# Nanobody substitutions against a shark fatty acid-binding protein

Target, liver fatty acid-binding protein from Ginglymostoma cirratum: VEAFLGSWKLQKSHNFDEYMKNLDVSLAQRKVATTVKPKTIISLDGDVITIKTESTFKSTNIQFKLAEEFDETTADNRTTKTTVKLENGKLVQTQRWDGKETTLVRELQDGKLILTCTMGDVVCTREYVREQ

Starting binder, a 123-residue nanobody: EVQLVESGGGLVQPGGSLRLSCAASGFTFKTSDGIGWVRRAPGKGEELVAQIWPSEGVVWYADSVKGRFTISADISKNTAYLQMNSLRVEDTAVYYCARAGNDATTNGQTEYWGQGTLVTVSS

Structure prediction before any mutation:
Amino acid sequence: VEAFLGSWKLQKSHNFDEYMKNLDVSLAQRKVATTVKPKTIISLDGDVITIKTESTFKSTNIQFKLAEEFDETTADNRTTKTTVKLENGKLVQTQRWDGKETTLVRELQDGKLILTCTMGDVVCTREYVREQ
Amino acid sequence: EVQLVESGGGLVQPGGSLRLSCAASGFTFKTSDGIGWVRRAPGKGEELVAQIWPSEGVVWYADSVKGRFTISADISKNTAYLQMNSLRVEDTAVYYCARAGNDATTNGQTEYWGQGTLVTVSS
Repeated sequence: VEAFLGSWKLQKSHNFDEYMKNLDVSLAQRKVATTVKPKTIISLDGDVITIKTESTFKSTNIQFKLAEEFDETTADNRTTKTTVKLENGKLVQTQRWDGKETTLVRELQDGKLILTCTMGDVVCTREYVREQ
Repeated sequence: EVQLVESGGGLVQPGGSLRLSCAASGFTFKTSDGIGWVRRAPGKGEELVAQIWPSEGVVWYADSVKGRFTISADISKNTAYLQMNSLRVEDTAVYYCARAGNDATTNGQTEYWGQGTLVTVSS
């Protein structure tokens, strides 16, 4: 977990619009979401992990302990049952709602934070670089 | 030189109206561009207020201004506008015009900001 801590800024995004379509996000929201470069701040206080995502469009803040299910309200206003686990050095976030499921996997590659979002057959990747 | 120039700011009483303009210089807006307004209030970060995509006929407004502000663009005049009605003290900020390119490699991200125009709402 310690390797993930810090402030990260979005650098590249692939297939994010299609991922959001699979989540039934409206056209207007998808257009705005693709125009911003959010910052993700990951911190740890005791055994509680905080992931903040900040942008000019929307900001989210989730706090959790690994492997303990919690209620999450997502940026696109889904209410999900969410679990985050550390698996093979990756932070694996699973969101479940209305019989549906999506995963958000965070991993480190060459000093970058790679977020892989999967919904059904749609896979989105978003690359973040560490901010000073 | 390439720039966006905002105008139309000023001092206005609560409940009043202002119309902001954004003129592009050194380049031409394309109908596929996203054109928006971002504001920065004292002690606050940047907030995207409104955005328009003329080719798709799509507009978006932040909840804080919905129903009070109207964004428009006249591509033939290379200009975008923000009509601000029913202004509140909380709308006091420097307002910036911003362009988001519709380029797959940039993923439509905002790439260009003007110098800003100050709007002060005070009695």

The starting site includes the target's helical residues Leu27, Ala28, Lys31, Val32 and Thr35 and its loop residues Lys37, Thr56 and Phe57. From the binder's CDR2, Trp53, Val58 and Trp60 rest against the helical surface, while Glu56 forms a salt bridge with target Lys31. Framework Leu48 meets target Thr56, and CDR3 reaches target Thr35 and Lys37.

Every structure and effect on binding here is computed rather than measured. Numbering is sequential along each chain, with no antibody scheme. Each variant is compared with the parent, the best design so far.

## Gly101Lys+Thr105Asp

Problem: Is Gly101Lys+Thr105Asp a good idea or a bad idea for binding?

Solution: A good idea; predicted affinity rises, and this variant becomes the parent. Neither CDR3 position has a steady contact beforehand. Now Lys101 grazes target Thr35, and Asp105 brushes target Ser13, His14 and Asn15. The pose shifts, and binder Gln109 stops resting against target Lys37. The loop's wider reach may help, but neither substitution can be credited alone.

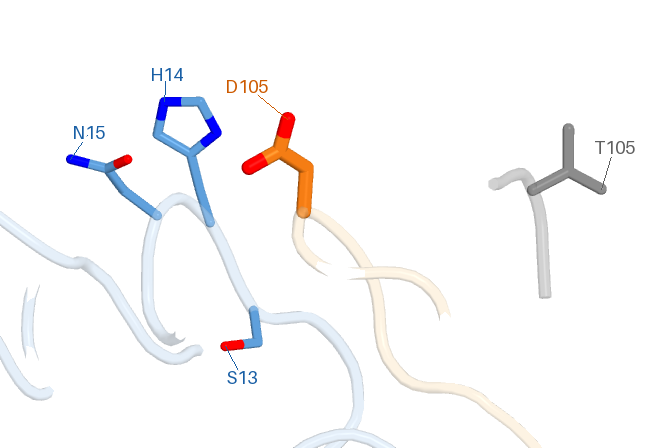
Thr105Asp, with the old binder laid onto the new pose, the old side chain in gray, the new in orange and target Ser13, His14 and Asn15 in blue. These views use one predicted model apiece and draw its polar contacts as dashes; the text follows the consensus of the predictions, so the two can differ.

## Trp53Val

Problem: Up, down or flat: how does Trp53Val affect binding?

Solution: Far down, by prediction, so the parent stays. In CDR2, Trp53 lies against target Lys31 and Val32. Valine is also hydrophobic, but probably too small to replace the broad indole ring. The variant cannot be placed reliably on the target, so its contacts are unknown.

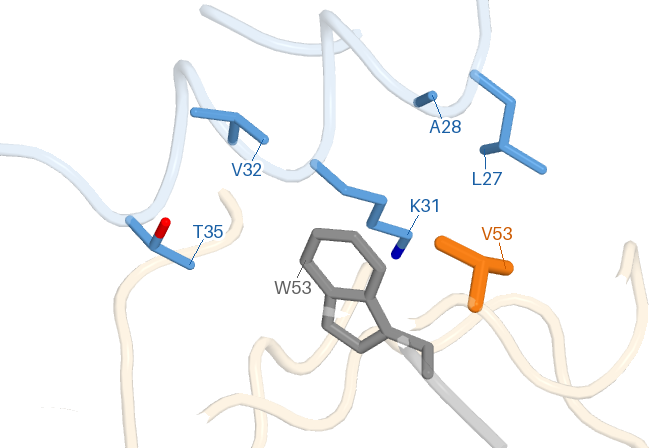
Trp53Val beside target Leu27, Ala28, Lys31, Val32 and Thr35.

## Trp53Ile

Problem: Is Trp53Ile something I'd regret ordering?

Solution: Probably; predicted binding gets much worse, and Trp53 is kept. Isoleucine offers more hydrocarbon than valine, yet again no trustworthy pose emerges. Covering target Lys31 and Val32 seems to take tryptophan's size or flat shape as well as hydrophobicity.

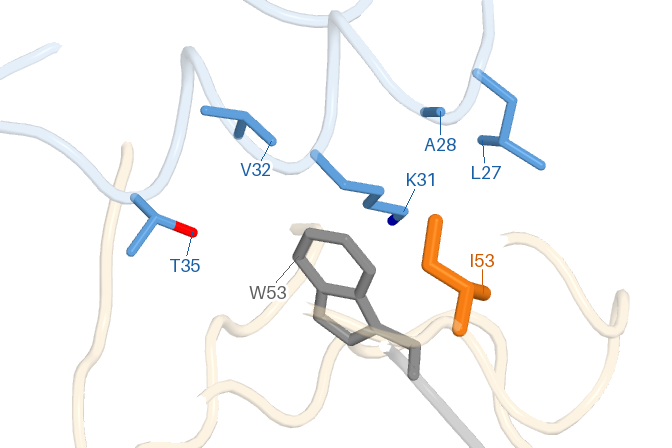
Trp53Ile beside target Leu27, Ala28, Lys31, Val32 and Thr35.

## Thr106Gly

Problem: Thr106Gly would impair recognition of the target. True?

Solution: Not true; predicted recognition improves greatly, and Gly106 is carried forward. Thr106 only grazes target Ser13, whereas glycine sits lightly against target Leu10, Ser13, Phe16, Thr34 and Arg126. Its CDR3 neighbours gain hydrogen bonds through their backbones: Ala104 with target Asp17, and Asp105 with target Ser13 and His14. Glycine has no side chain and allows unusual backbone angles, which plausibly lets the loop settle closer.

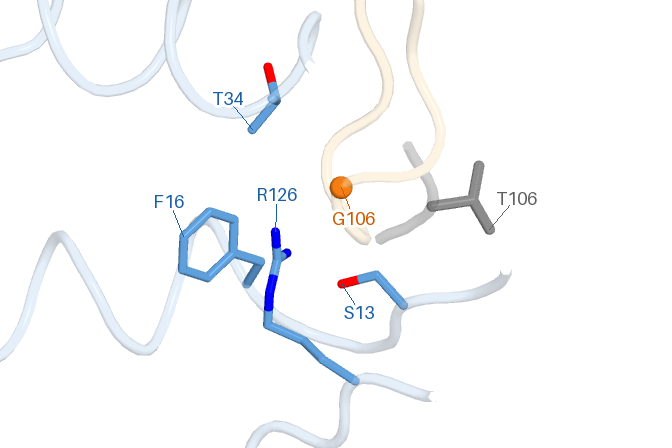
Thr106Gly, with the old binder laid onto the new pose, near target Ser13, Phe16, Thr34 and Arg126.

## Asn102Ser

Problem: Does Asn102Ser confer improved recognition of the target?

Solution: Yes, modelled recognition improves, and Ser102 joins the parent. In CDR3, Asn102 hydrogen-bonds to target Thr34 and the backbone of target Lys31. Serine instead bonds to the Lys31 side chain and nestles against it. The backbone of binder Asp103 picks up target Thr34, binder Gln51 meets target Val32, and binder Trp53 trades Val32 for target Thr35. The shorter polar side chain may give these residues room to fit.

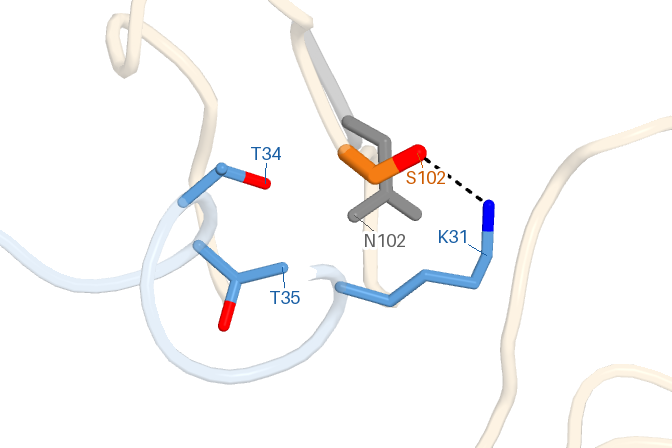
Asn102Ser beside target Lys31, Thr34 and Thr35.

## Asn107Ser+Thr110Asp

Problem: Asn107Ser+Thr110Asp: good idea or bad idea for binding?

Solution: Bad idea; predicted binding drops, and the parent stands. Asn107 lies against target Ser13 and bonds to its backbone, while Ser107 uses its own backbone to bond to target Lys37. Thr110 hydrogen-bonds to target Thr35 through both backbone and hydroxyl, but Asp110 holds no lasting contact. Binder Asp103 and Asp105 also lose backbone bonds, although Gly106 gains one to target Arg126. Either substitution could be responsible.

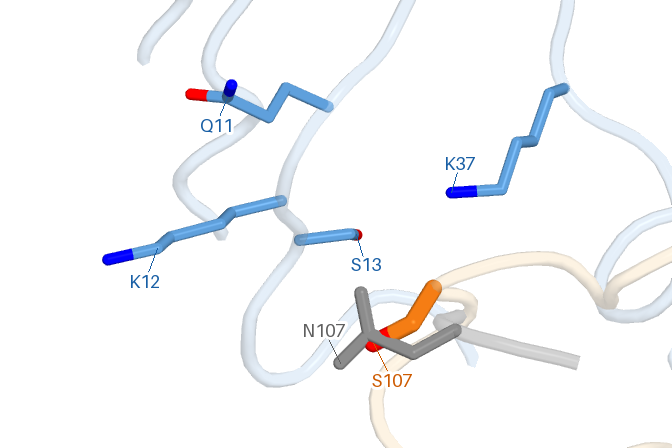
Asn107Ser beside target Gln11, Lys12, Ser13 and Lys37.

## Lys101Ser+Gly106Ser

Problem: Does Lys101Ser+Gly106Ser send binding up, send it down or leave it flat?

Solution: Sharply down in the prediction, so neither is kept. Lys101 skims target Thr34 and Thr35, and Ser101 only the latter. Ser106 replaces glycine's light touches by pressing on target Thr34 and bonding to the backbone of target Asp17. However, binder Asp103, Ala104 and Asp105 all lose backbone hydrogen bonds. Even a small side chain at 106 may unseat the loop, though this pair does not isolate it.

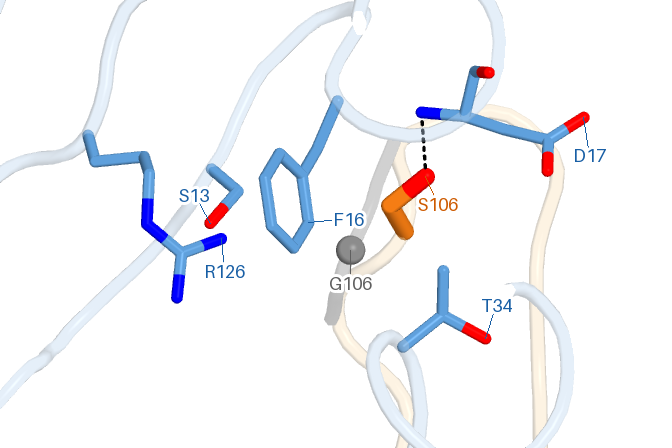
Gly106Ser among target Ser13, Phe16, Asp17, Thr34 and Arg126.

## Asn107Asp

Problem: Would I regret ordering Asn107Asp?

Solution: Probably; computed binding gets worse, and Asn107 stays. Aspartate keeps asparagine's packing and hydrogen bond with target Ser13 and adds packing against target Lys12. Binder Asp105 even gains a backbone bond with target Asn15. These contacts do not explain the decline.

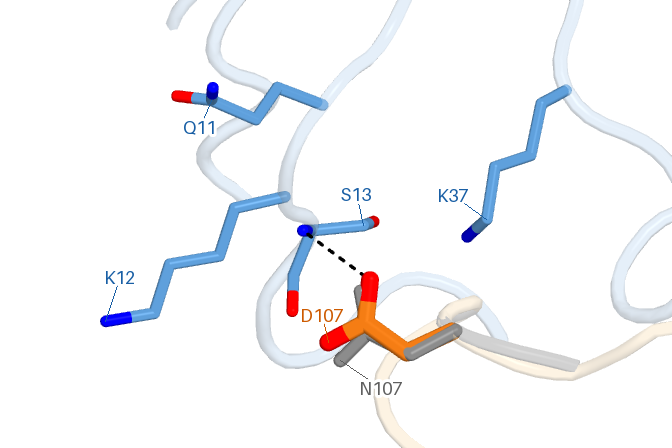
Asn107Asp beside target Gln11, Lys12, Ser13 and Lys37.

## Gln109Ser

Problem: Gln109Ser would impair recognition of the target. True?

Solution: Not true; predicted recognition stays about steady, and the parent is retained. Both glutamine and serine make only glancing contact with target Thr34 and Thr35, so shortening this CDR3 side chain appears to sacrifice little.

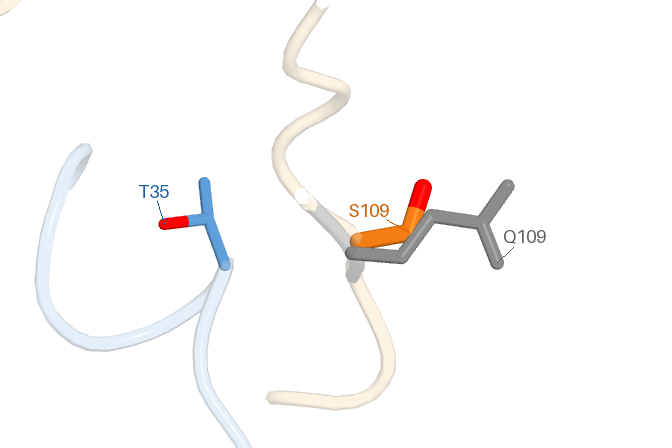
Gln109Ser beside target Thr35.

## Ala104Asp+Thr110Phe

Problem: Does Ala104Asp+Thr110Phe improve recognition of the target?

Solution: No, modelled recognition worsens, and the pair is dropped. Asp104 keeps alanine's backbone bonds with target Phe16 and Asp17 but brings a negative charge close to that aspartate. Phe110 leans on target Thr35 without threonine's hydrogen bonds, although binder Gln109 picks up a backbone bond there. Binder Trp53, Glu56 and Ser102 lose some packing. Repulsion and lost bonding are both plausible costs, and they cannot be separated here.

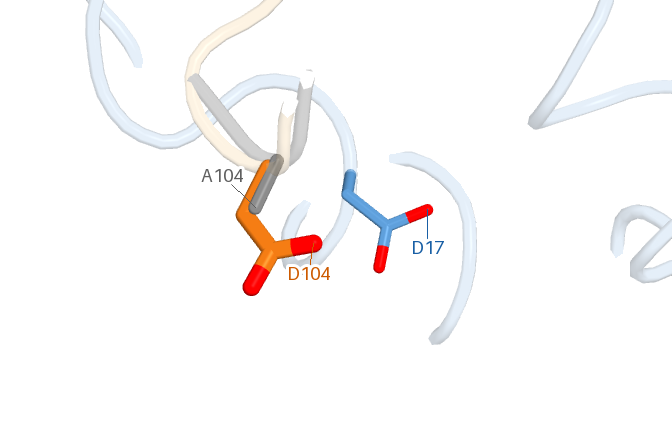
Ala104Asp beside target Asp17.

## Gly108Leu

Problem: Is Gly108Leu a good or a bad idea for binding?

Solution: A bad idea; predicted binding drops steeply, so Gly108 remains. Glycine pairs backbone to backbone with target Thr34, and leucine exchanges that hydrogen bond for packing against target Thr35. Binder Ser102 also loses its bond to target Lys31, and CDR2 contacts rearrange. The added bulk probably disturbs how the loop lies along the helix.

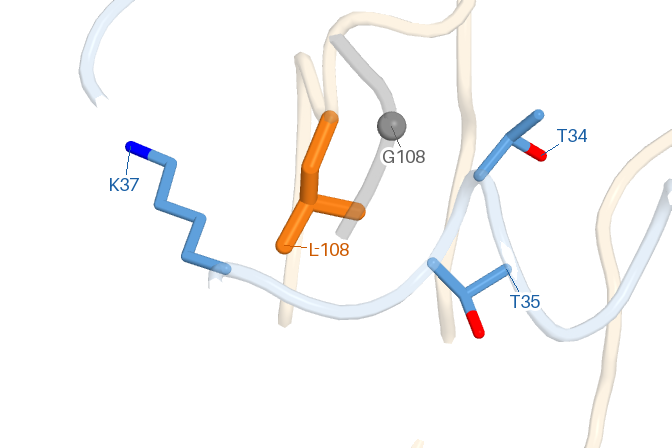
Gly108Leu beside target Thr34, Thr35 and Lys37.

## Ala104Arg

Problem: Up, down or flat: what does Ala104Arg do to binding?

Solution: Flat, by prediction, and the parent is unchanged. Arginine might be expected to pair with target Asp17, but no salt bridge appears. Like alanine, it bonds to target Phe16 and Asp17 through the backbone, which suggests that the side chain adds little.

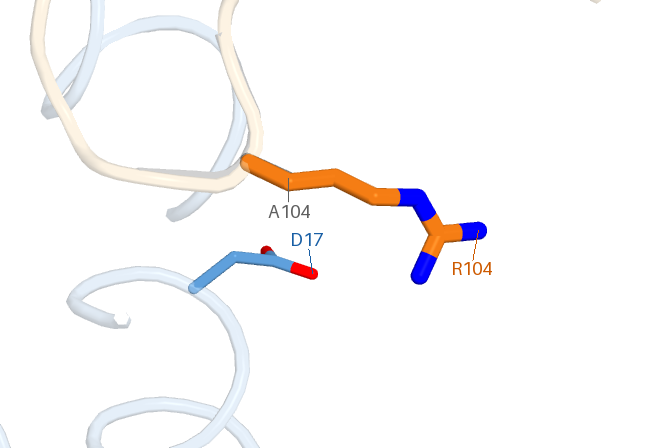
Ala104Arg beside target Asp17.

## Ala104Lys

Problem: Is Ala104Lys an order I'd regret, as far as binding goes?

Solution: Not really; predicted binding is about the same, and Ala104 stays. Lysine preserves the backbone bonds with target Phe16 and Asp17 and adds no contact. As with arginine, a long, positive side chain seems to be tolerated here without benefit.

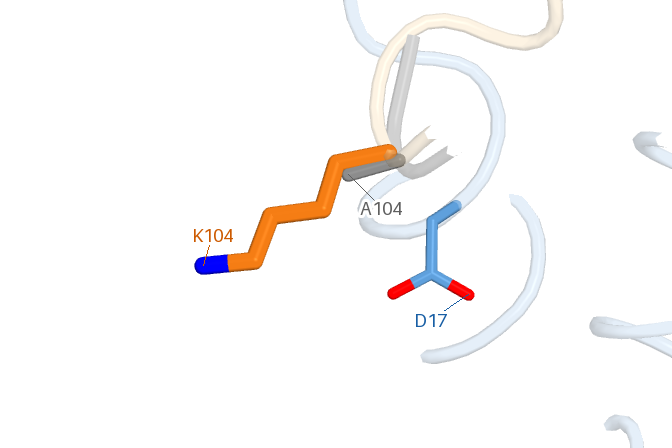
Ala104Lys beside target Asp17.

## Asp105Gly+Gly106Tyr

Problem: Asp105Gly+Gly106Tyr would impair recognition of the target. True?

Solution: True; predicted recognition is severely impaired, and the parent stands. Asp105 has a hydrogen-bond network spanning target Ser13, His14, Asn15 and Phe16, all of which Gly105 loses. Tyr106 merely brushes target Gln11, Lys12 and Ser13, giving up most of glycine's surroundings. Binder Ser102 and Asp103 lose their bonds too. Both the missing carboxylate and the added ring may contribute.

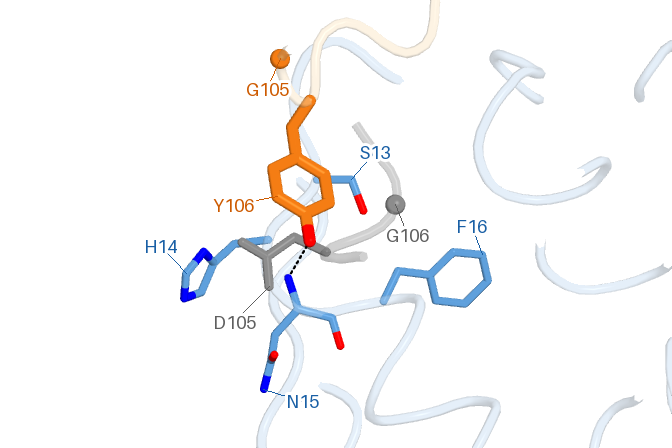
Asp105Gly+Gly106Tyr, with the old binder laid onto the new pose, near target Ser13, His14, Asn15 and Phe16.

## Gly106Tyr

Problem: Does Gly106Tyr alone confer improved recognition?

Solution: No, computed recognition worsens greatly even with Asp105 present, so Gly106 is kept. Tyrosine lies against target Lys37 instead of occupying glycine's spot near target Ser13, Phe16 and Thr34. Binder Gln51, Trp53 and Glu56 lose or swap packing partners. Together with the threonine and serine variants, this suggests that the spot has little room for a side chain.

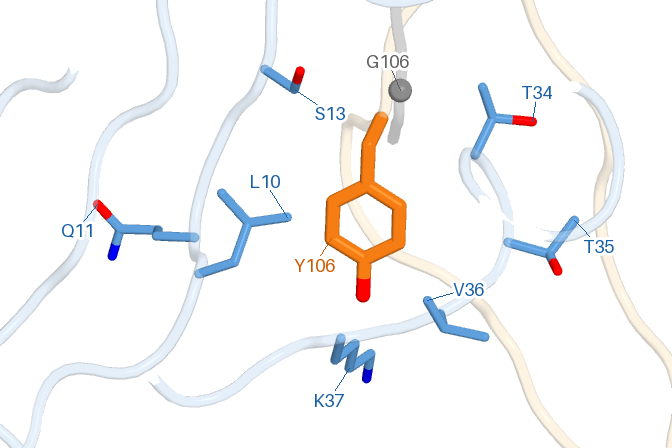
Gly106Tyr among target Leu10, Gln11, Ser13, Thr34, Thr35, Val36 and Lys37.

## Asp103Leu+Gly108Arg

Problem: Asp103Leu+Gly108Arg: good idea or bad idea?

Solution: Bad idea; predicted binding falls far, and neither is carried forward. Leu103 loses aspartate's backbone bond to target Thr34. Arg108 retains glycine's backbone bond with Thr34, adds a side-chain bond there and lies against target Lys31 and Thr35, but places its positive charge near that lysine. CDR2 packing is disturbed as well. Bulk at 108 could explain both this result and Gly108Leu, though repulsion or Leu103 may share the blame.

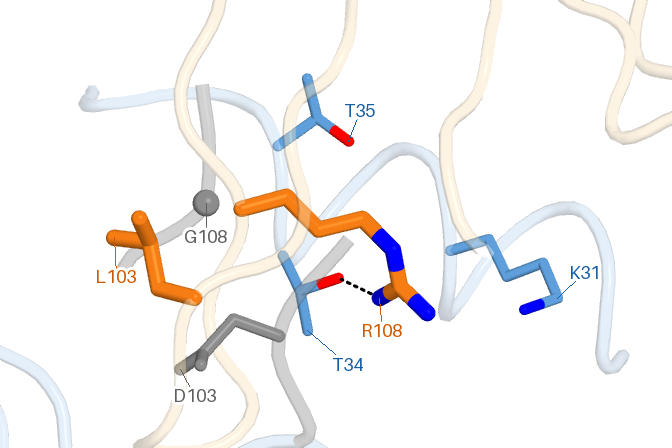
Asp103Leu+Gly108Arg beside target Lys31, Thr34 and Thr35.

## Ser102Arg

Problem: Up, down or flat: how does Ser102Arg affect binding?

Solution: Far down in the model, so Ser102 stays. Arginine still rests against target Lys31, but a like charge replaces serine's hydrogen bond. Binder Asp103, Ala104 and Asp105 lose backbone bonds to target Thr34, Asp17 and Ser13, respectively. Size and repulsion probably displace the loop, consistent with serine also outranking the larger asparagine.

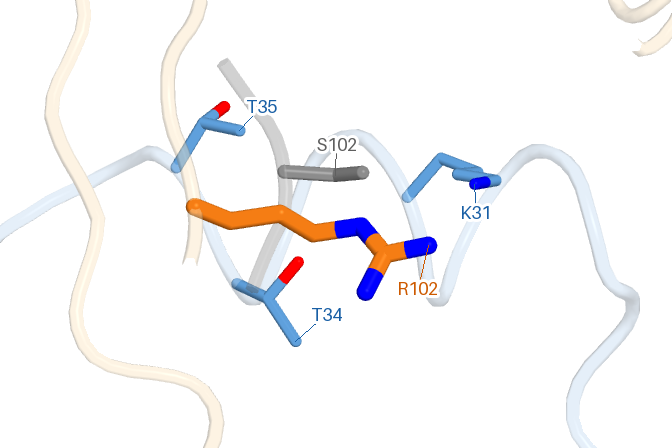
Ser102Arg beside target Lys31, Thr34 and Thr35.

## Gly101Lys+Asn102Ser+Thr105Asp+Thr106Gly

The best design overall carries these four substitutions. Its predicted binding is far better than that of the starting nanobody, and its interface is modelled with confidence.

Final sequence: EVQLVESGGGLVQPGGSLRLSCAASGFTFKTSDGIGWVRRAPGKGEELVAQIWPSEGVVWYADSVKGRFTISADISKNTAYLQMNSLRVEDTAVYYCARAKSDADGNGQTEYWGQGTLVTVSS

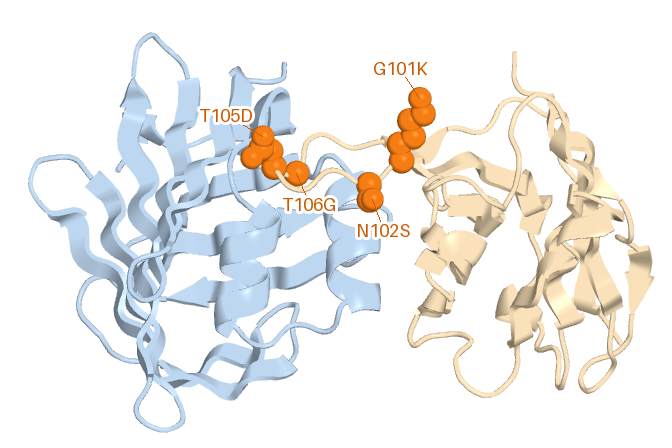
The whole final complex, with the target in pale blue, the binder in pale orange and side chains that differ from the start as orange spheres.

## What this target wants from a binder

The predictions favor a CDR2 that covers the target's helical surface with Trp53, Val58 and Trp60 and offers Glu56 to target Lys31. Of these binder positions only 53 is varied, and there tryptophan does far better than smaller, branched side chains.

In CDR3, they favor a close-lying loop rich in backbone hydrogen bonds. That means glycine at 106 and 108, a small polar serine at 102, and neutral asparagine over aspartate at 107. Asp105 bonds around target His14 and Thr110 to target Thr35, although both positions are changed only in pairs, as is the lightly touching 101. Binder position 104 accepts alanine, arginine or lysine, and 109 accepts glutamine or serine.

The predictions argue against shrinking binder Trp53, adding bulk at either glycine, bringing a large positive side chain near target Lys31 and, less certainly, placing a negative one beside target Asp17. New side-chain contacts are best avoided when they cost the loop its backbone hydrogen bonds.